User: The target is an HPt domain-containing protein from Vibrio, possibly just one domain of it.

Target sequence: MVGEENVNEMLCGYRKSLLEALNKLSNAFCGNQVEVIHHISHTMKSSSRFVGADVLAFEFQKLEAATDNLTNVTQDTEFSISSINDQSKLLLDEINQYMNK

Starting nanobody: QVQLVESGGGLVQPGGSLRLSCVASGFDEFFFSLYAMGWFRQAPGKEREGLSRIAIGSSRSTSYSDSVKGRFTISRDNAKNTVYLQMNSLKPEDTAVYYCARVAGRGLWSPNANYWGQGTQVTVSS

A model of the two together, with the target as the first chain:
Amino acid sequence: MVGEENVNEMLCGYRKSLLEALNKLSNAFCGNQVEVIHHISHTMKSSSRFVGADVLAFEFQKLEAATDNLTNVTQDTEFSISSINDQSKLLLDEINQYMNK
Amino acid sequence: QVQLVESGGGLVQPGGSLRLSCVASGFDEFFFSLYAMGWFRQAPGKEREGLSRIAIGSSRSTSYSDSVKGRFTISRDNAKNTVYLQMNSLKPEDTAVYYCARVAGRGLWSPNANYWGQGTQVTVSS
């Protein structure tokens, strides 16, 4: 069954996943856990593509590539997480508006 | 849109202290914590200069310009969406309008102009 209710359920699940990912990225950055950042980026790239969030998918792809074979977080890692935070806030606002229409 | 509001400025004698606050609105606490923040100042006829930077998250990583290192301390309270600048041993040359901003790049000196506040005046005079 495909319809507005199914879209809302998909977006609700994605919203939850995105908020969890942002929290995990923050913790992983503070803990210098580059491999965790890489794994989160990979997973969220795929999830973002699935829901059509192409800007975020690209941002996660960039972070995934930047953390491949990286041993320590850098200011570039910090900037990338902040950029993902920007795009996530914009998308979450859009999702919330759509679901409350 | 995000708004940054600086406060705590005023007139103070040389050697005195002030504590500046910068409150961010338009963010949930969680989103505010994922921005690196900084303090900047601009004296009349001079370019805006970066003073201090504090990292994202619960990190306590801070950086200072040579002109303020040892005298100024940056801190943040993410639960209050607030960044602070404790200014000690103030000198007449610290007279300026002080701004907080998101740091959107490498180093102390890469502010994101989209998040500038109105500023707060600090005057250090006898």

Where does the binder sit?

Expert: On a helical surface running from target L19 to C30 and from Q75 to L92. All structures and binding effects here are computational predictions, not measurements. Numbering is sequential along each chain.

In the binder's CDR1, F27, F30, F31 and L34 cover a patch including target L22, N85, K89 and L92, while Y35 hydrogen-bonds to target N85 and D86. In CDR2, I56 rests on target F29, E78 and I81. Binder R53, R102 and R106 form salt bridges with target E78, D86 and D76, respectively.

User: In CDR1, F27 touches target K89, while F31 contacts target N85, K89 and L92. Do F27A and F31T weaken the interaction?

Expert: Yes, predicted binding weakens greatly, and no reliable pose emerges. Smaller side chains probably bury too little hydrophobic surface. The starting design remains the parent sequence.

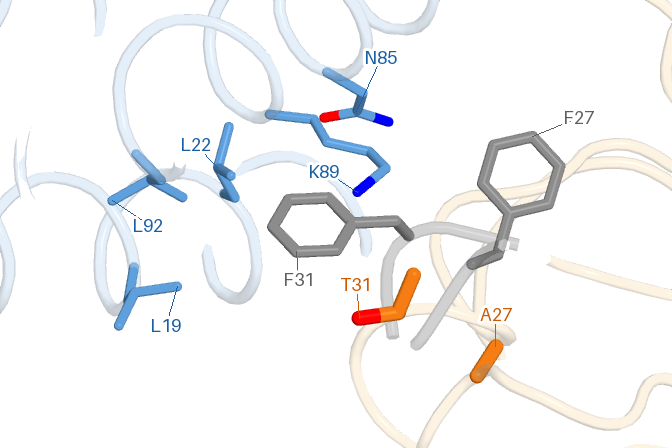
Binder F31T and F27A near target L22, N85, K89 and L92, with old side chains gray, new ones orange and target residues blue. In every panel, a dashed line is a polar contact in that particular model; the discussion ignores those that don't recur across predictions.

User: CDR2's I56 lies against target F29, E78 and I81. Does I56L, with F31W beside target L92, compromise binding?

Expert: No, it's a predicted improvement, and both changes enter the parent sequence. W31 keeps target K89 and L92 and reaches L22, but loses its contacts with target N85. Binder L34 switches its backbone hydrogen bond from target S82 to N85 and leaves target S26, while L56 trades target I81 for S26. The larger indole may cover the leucine patch better, though either change could be responsible.

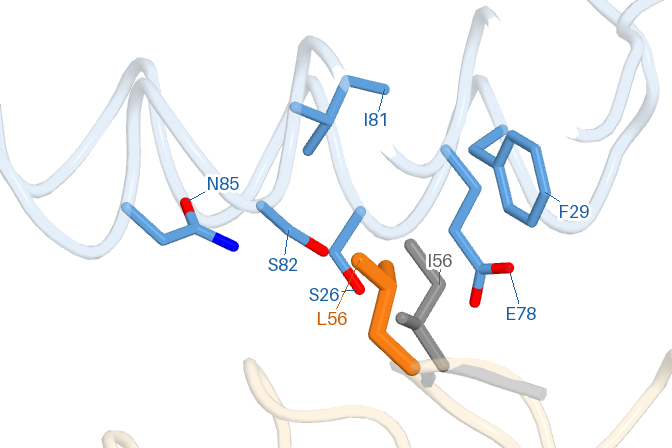
Binder I56L near target S26, F29, E78 and I81.

User: CDR1's L34 contacts target L22 and N85, and CDR2's A55 grazes target F29 and E78. Determine whether binding rises after L34V and A55L.

Expert: No, predicted binding falls sharply, with no dependable pose. Valine may be too short, or leucine too crowded.

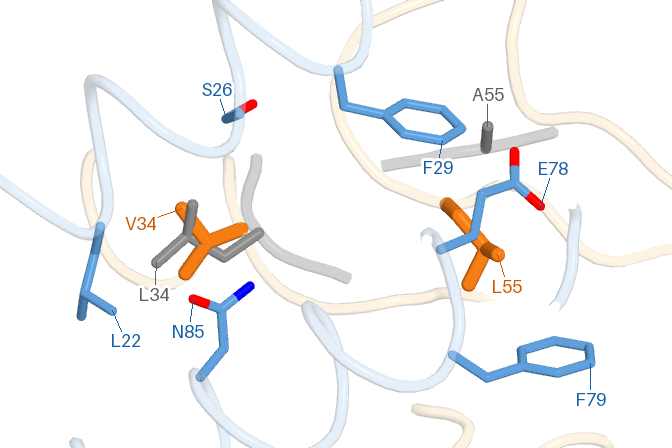
Binder L34V and A55L near target L22, F29, E78 and N85.

User: W31 covers target L22, K89 and L92, and CDR3's L108 brushes target Q75. What would you expect from W31I and L108Q?

Expert: Probably much weaker binding. The binder cannot be placed reliably, perhaps because isoleucine cannot span the patch an aromatic ring covers.

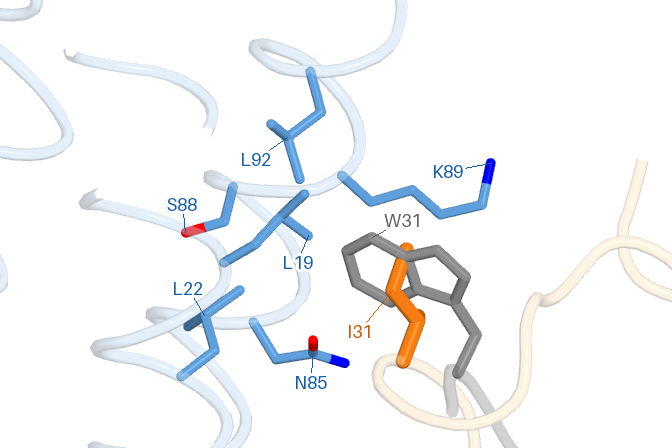
Binder W31I near target L22, K89 and L92.

User: CDR1's A36 skims target E78, which pairs with CDR2's R53. How would binding shift with A36I and R53L?

Expert: It is predicted to weaken greatly, leaving no settled pose. Leucine cannot form the salt bridge, so the target's carboxylate may be stranded beside two hydrophobic side chains.

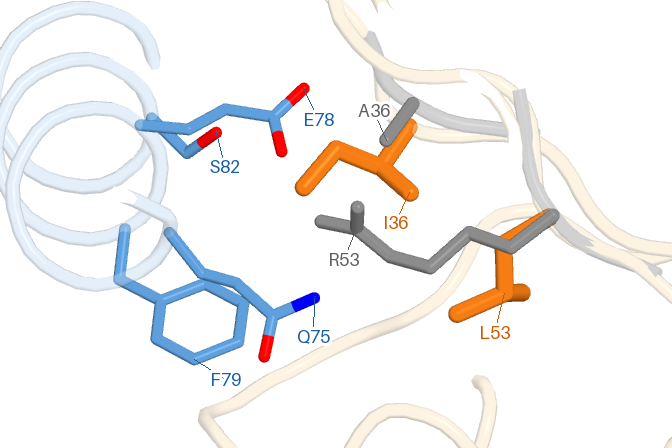
Binder A36I and R53L, laid onto the earlier pose, near target Q75, E78 and F79.

User: In CDR2, G57 lightly touches target S26 and C30, and R60 just reaches target C30. Do G57Y and R60V weaken the interaction?

Expert: Yes, the modelled interaction weakens. Y57 lies against target S26, N27 and C30, while V60 makes no lasting contact. The added packing doesn't explain the loss, but the loop may need glycine's flexibility.

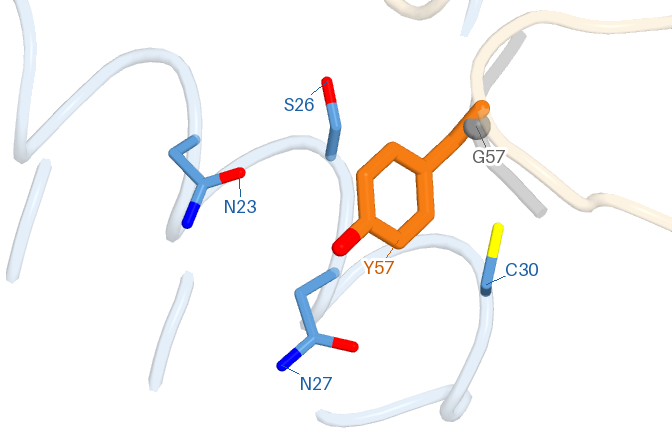
Binder G57Y near target S26, N27 and C30.

User: CDR3's R102 pairs with target D86. Does R102W, with G57F beside target S26 and C30, compromise binding?

Expert: Yes, severely, in the prediction. No trustworthy pose remains. Losing the salt bridge is a plausible cause, as is the ring at binder position 57.

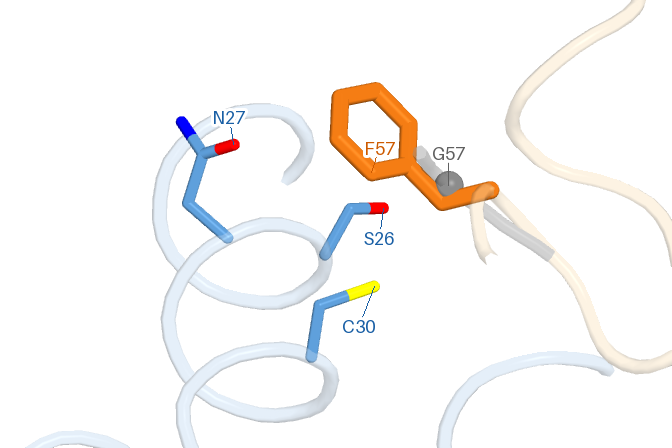
Binder G57F near target S26, N27 and C30.

User: A55 grazes target F29 and E78, and CDR3's G105 skims target F79. Determine whether binding rises after A55R and G105E.

Expert: No, computed binding falls steeply, and the placement is uncertain. Arginine may not fit, and glutamate may be repelled by this acidic stretch of the target.

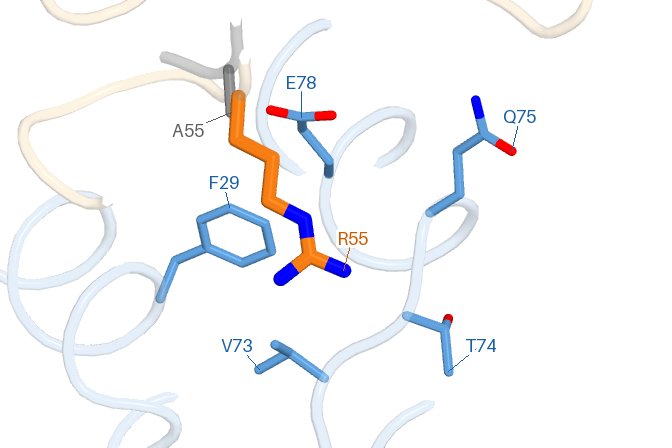
Binder A55R near target F29, Q75 and E78.

User: G57 borders target S26 and C30, while CDR3's G107 has no stable contact. What would you expect from G57I and G107I?

Expert: Probably a large loss of binding. No clear pose emerges, possibly because branched side chains restrict turns that glycine allows.

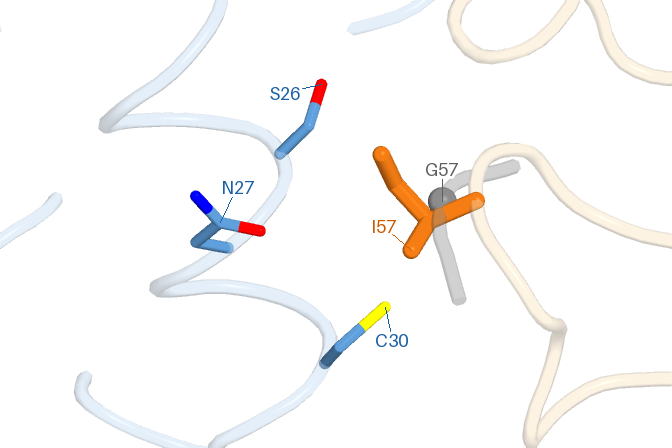
Binder G57I near target S26, N27 and C30.

User: CDR1's Y35 now only brushes target D86 and K89, while L56 rests on target S26, F29 and E78. How would binding shift with Y35H and L56H?

Expert: It is expected to weaken greatly, with no convincing pose. Polar histidine may suit target F29 poorly, though losing the tyrosine could also matter.

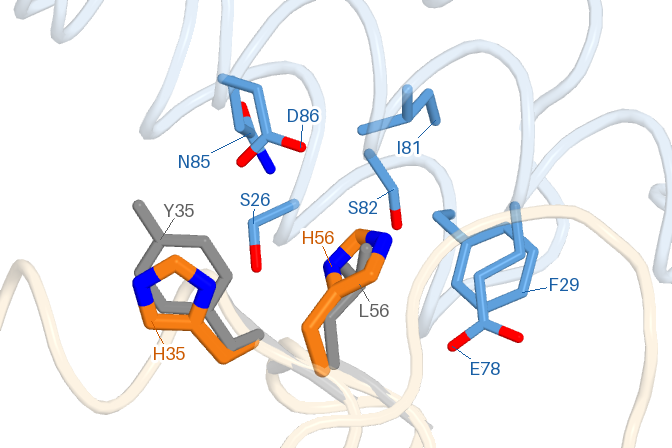
Binder L56H and Y35H, laid onto the earlier pose, near target F29, E78, N85 and D86.

User: R102 pairs with target D86, and G107 holds no contact. Do R102K and G107D weaken the interaction?

Expert: No, predicted binding is essentially unaffected. K102 keeps the salt bridge, D107 stays unengaged, and Y35 gains packing against target N85. A positive charge may be all that position 102 needs. Neither change is carried forward.

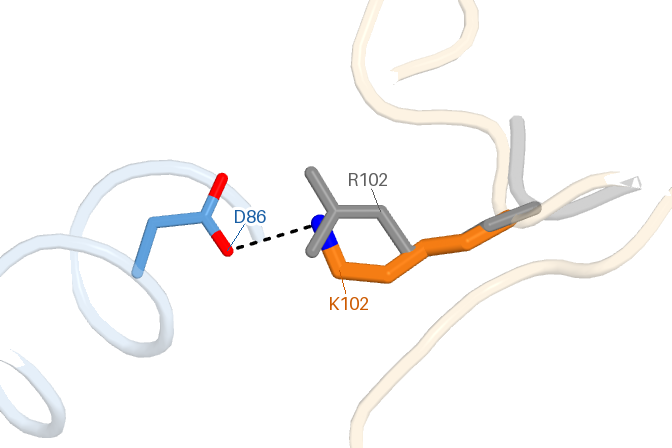
Binder R102K near target D86.

User: A36 skims target E78, and L108 brushes target Q75. Do A36N and L108Q compromise binding?

Expert: Yes, modelled binding suffers. N36 packs against target E78, and Q108 grazes target Q75 and F79. Binder R53 gains target F79, and R106 hydrogen-bonds to target S80. However, L56 loses its packing and backbone hydrogen bond with target E78, which may outweigh those gains.

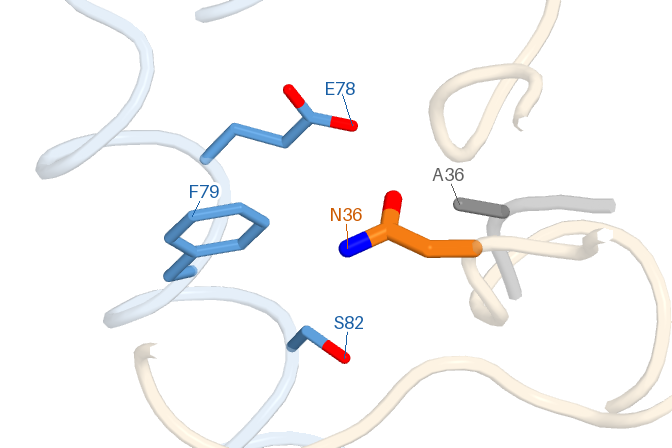
Binder A36N near target E78, F79 and S82.

User: F27 now just reaches target K89, while F30 lies on target L19 and N23. Determine whether binding rises after F27S and F30V.

Expert: No, predicted binding falls sharply, without a reliable pose. As in the first round, removing CDR1 rings probably sacrifices hydrophobic coverage or loop support.

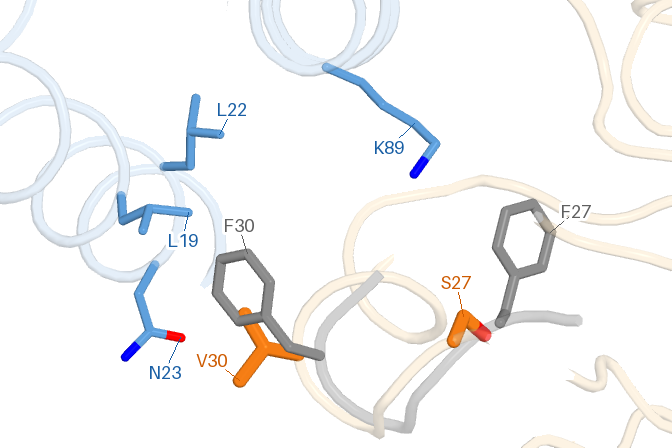
Binder F30V and F27S near target L19, N23 and K89.

User: In CDR3, L108 brushes target Q75, and N112 has no lasting contact. What would you expect from L108R and N112D?

Expert: Probably stronger binding, and both join the parent sequence. R108 still only grazes target Q75, and D112 makes no stable contact, but binder G107 gains a backbone hydrogen bond to target Q75. The pair may subtly reposition the loop.

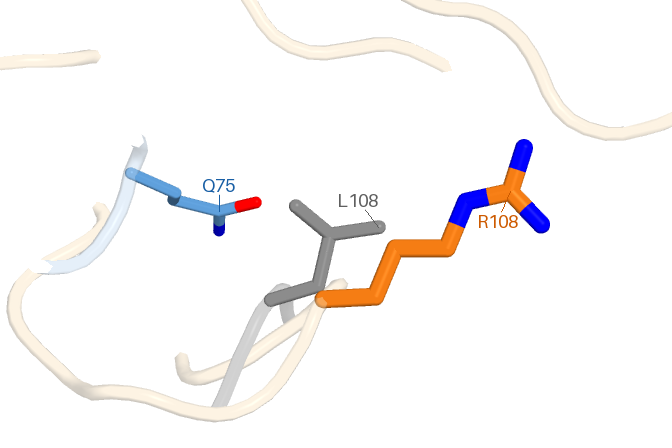
Binder L108R near target Q75.

User: F30 contacts target L19 and N23, while CDR3's R106 pairs with target D76 and rests on target F79. How would binding shift with F30Y and R106L?

Expert: It is predicted to weaken greatly. Y30 keeps target L19 and hydrogen-bonds to its backbone, but loses target N23. L106 keeps target F79 without the salt bridge. The lost charge is a likely cause, though this round doesn't isolate it.

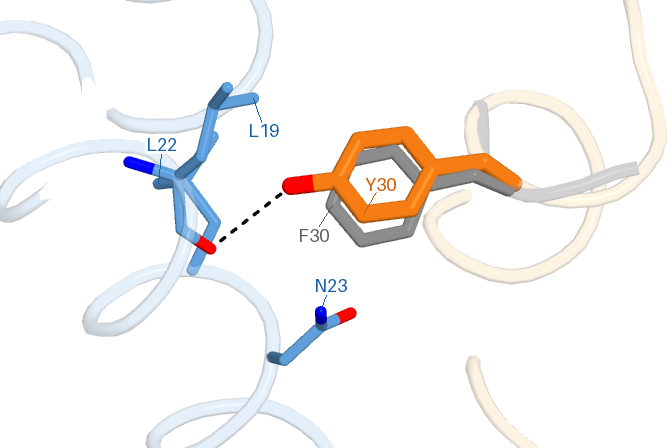
Binder F30Y near target L19, L22 and N23.

User: Neither CDR2's R60 nor CDR3's V103 now touches the target consistently. Do R60G and V103P weaken the interaction?

Expert: No, the modelled interaction tightens, and both are kept. Neither new residue holds a target contact. Binder Y35 gains packing against target N85 and a hydrogen bond to the backbone of target D86, while R106 leaves target F79. The benefit seems indirect, perhaps through proline stiffening CDR3 or glycine relaxing CDR2.

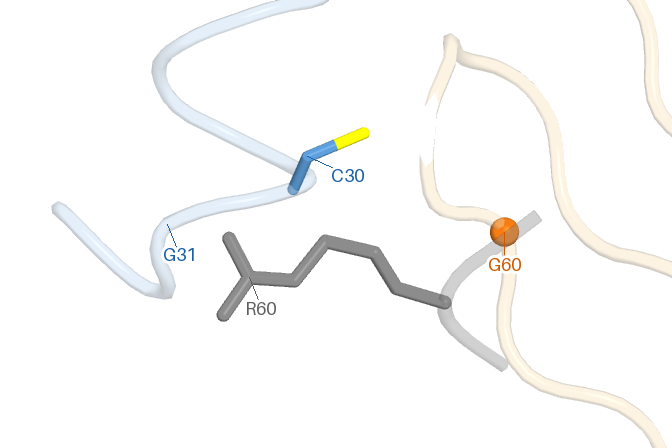
Binder R60G near target C30 and G31.

User: Which design is best overall?

Expert: The one carrying F31W, I56L, R60G, V103P, L108R and N112D. Its predicted binding is far better than the starting design's, with moderate confidence in the interface.

Its sequence: QVQLVESGGGLVQPGGSLRLSCVASGFDEFWFSLYAMGWFRQAPGKEREGLSRIALGSSGSTSYSDSVKGRFTISRDNAKNTVYLQMNSLKPEDTAVYYCARPAGRGRWSPDANYWGQGTQVTVSS

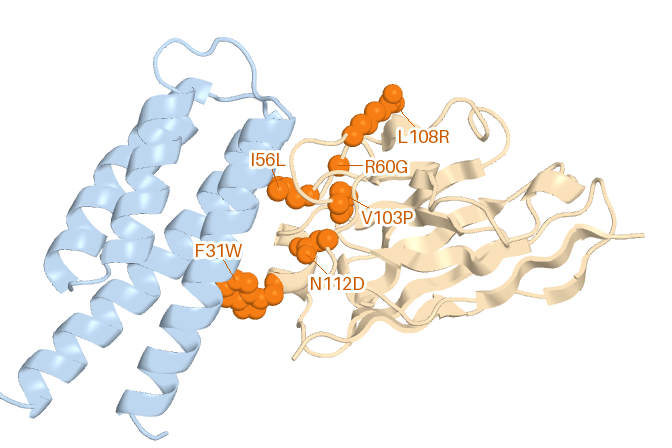
The final complex, with the target pale blue, the binder pale orange and changed side chains as orange spheres.

User: What does this target want from a binder?

Expert: The predictions favor an aromatic, hydrophobic CDR1, with F27, F30, W31 and L34 covering target L19, L22, K89 and L92, and Y35 hydrogen-bonding to target D86. They favor leucine at binder position 56 against target F29, its backbone bonded to target E78, and positive charges at binder positions 53 and 102 facing target E78 and D86. Binder R106 also seems worth keeping, although its salt bridge is not among the final design's main contacts.

They disfavor shrinking the CDR1 hydrophobic residues, replacing those positive charges with hydrophobic groups, and enlarging binder A36, A55 or G57. Loop positions with little direct contact offer room for gains. Every change was tried in a pair, so these preferences for single positions remain inferences.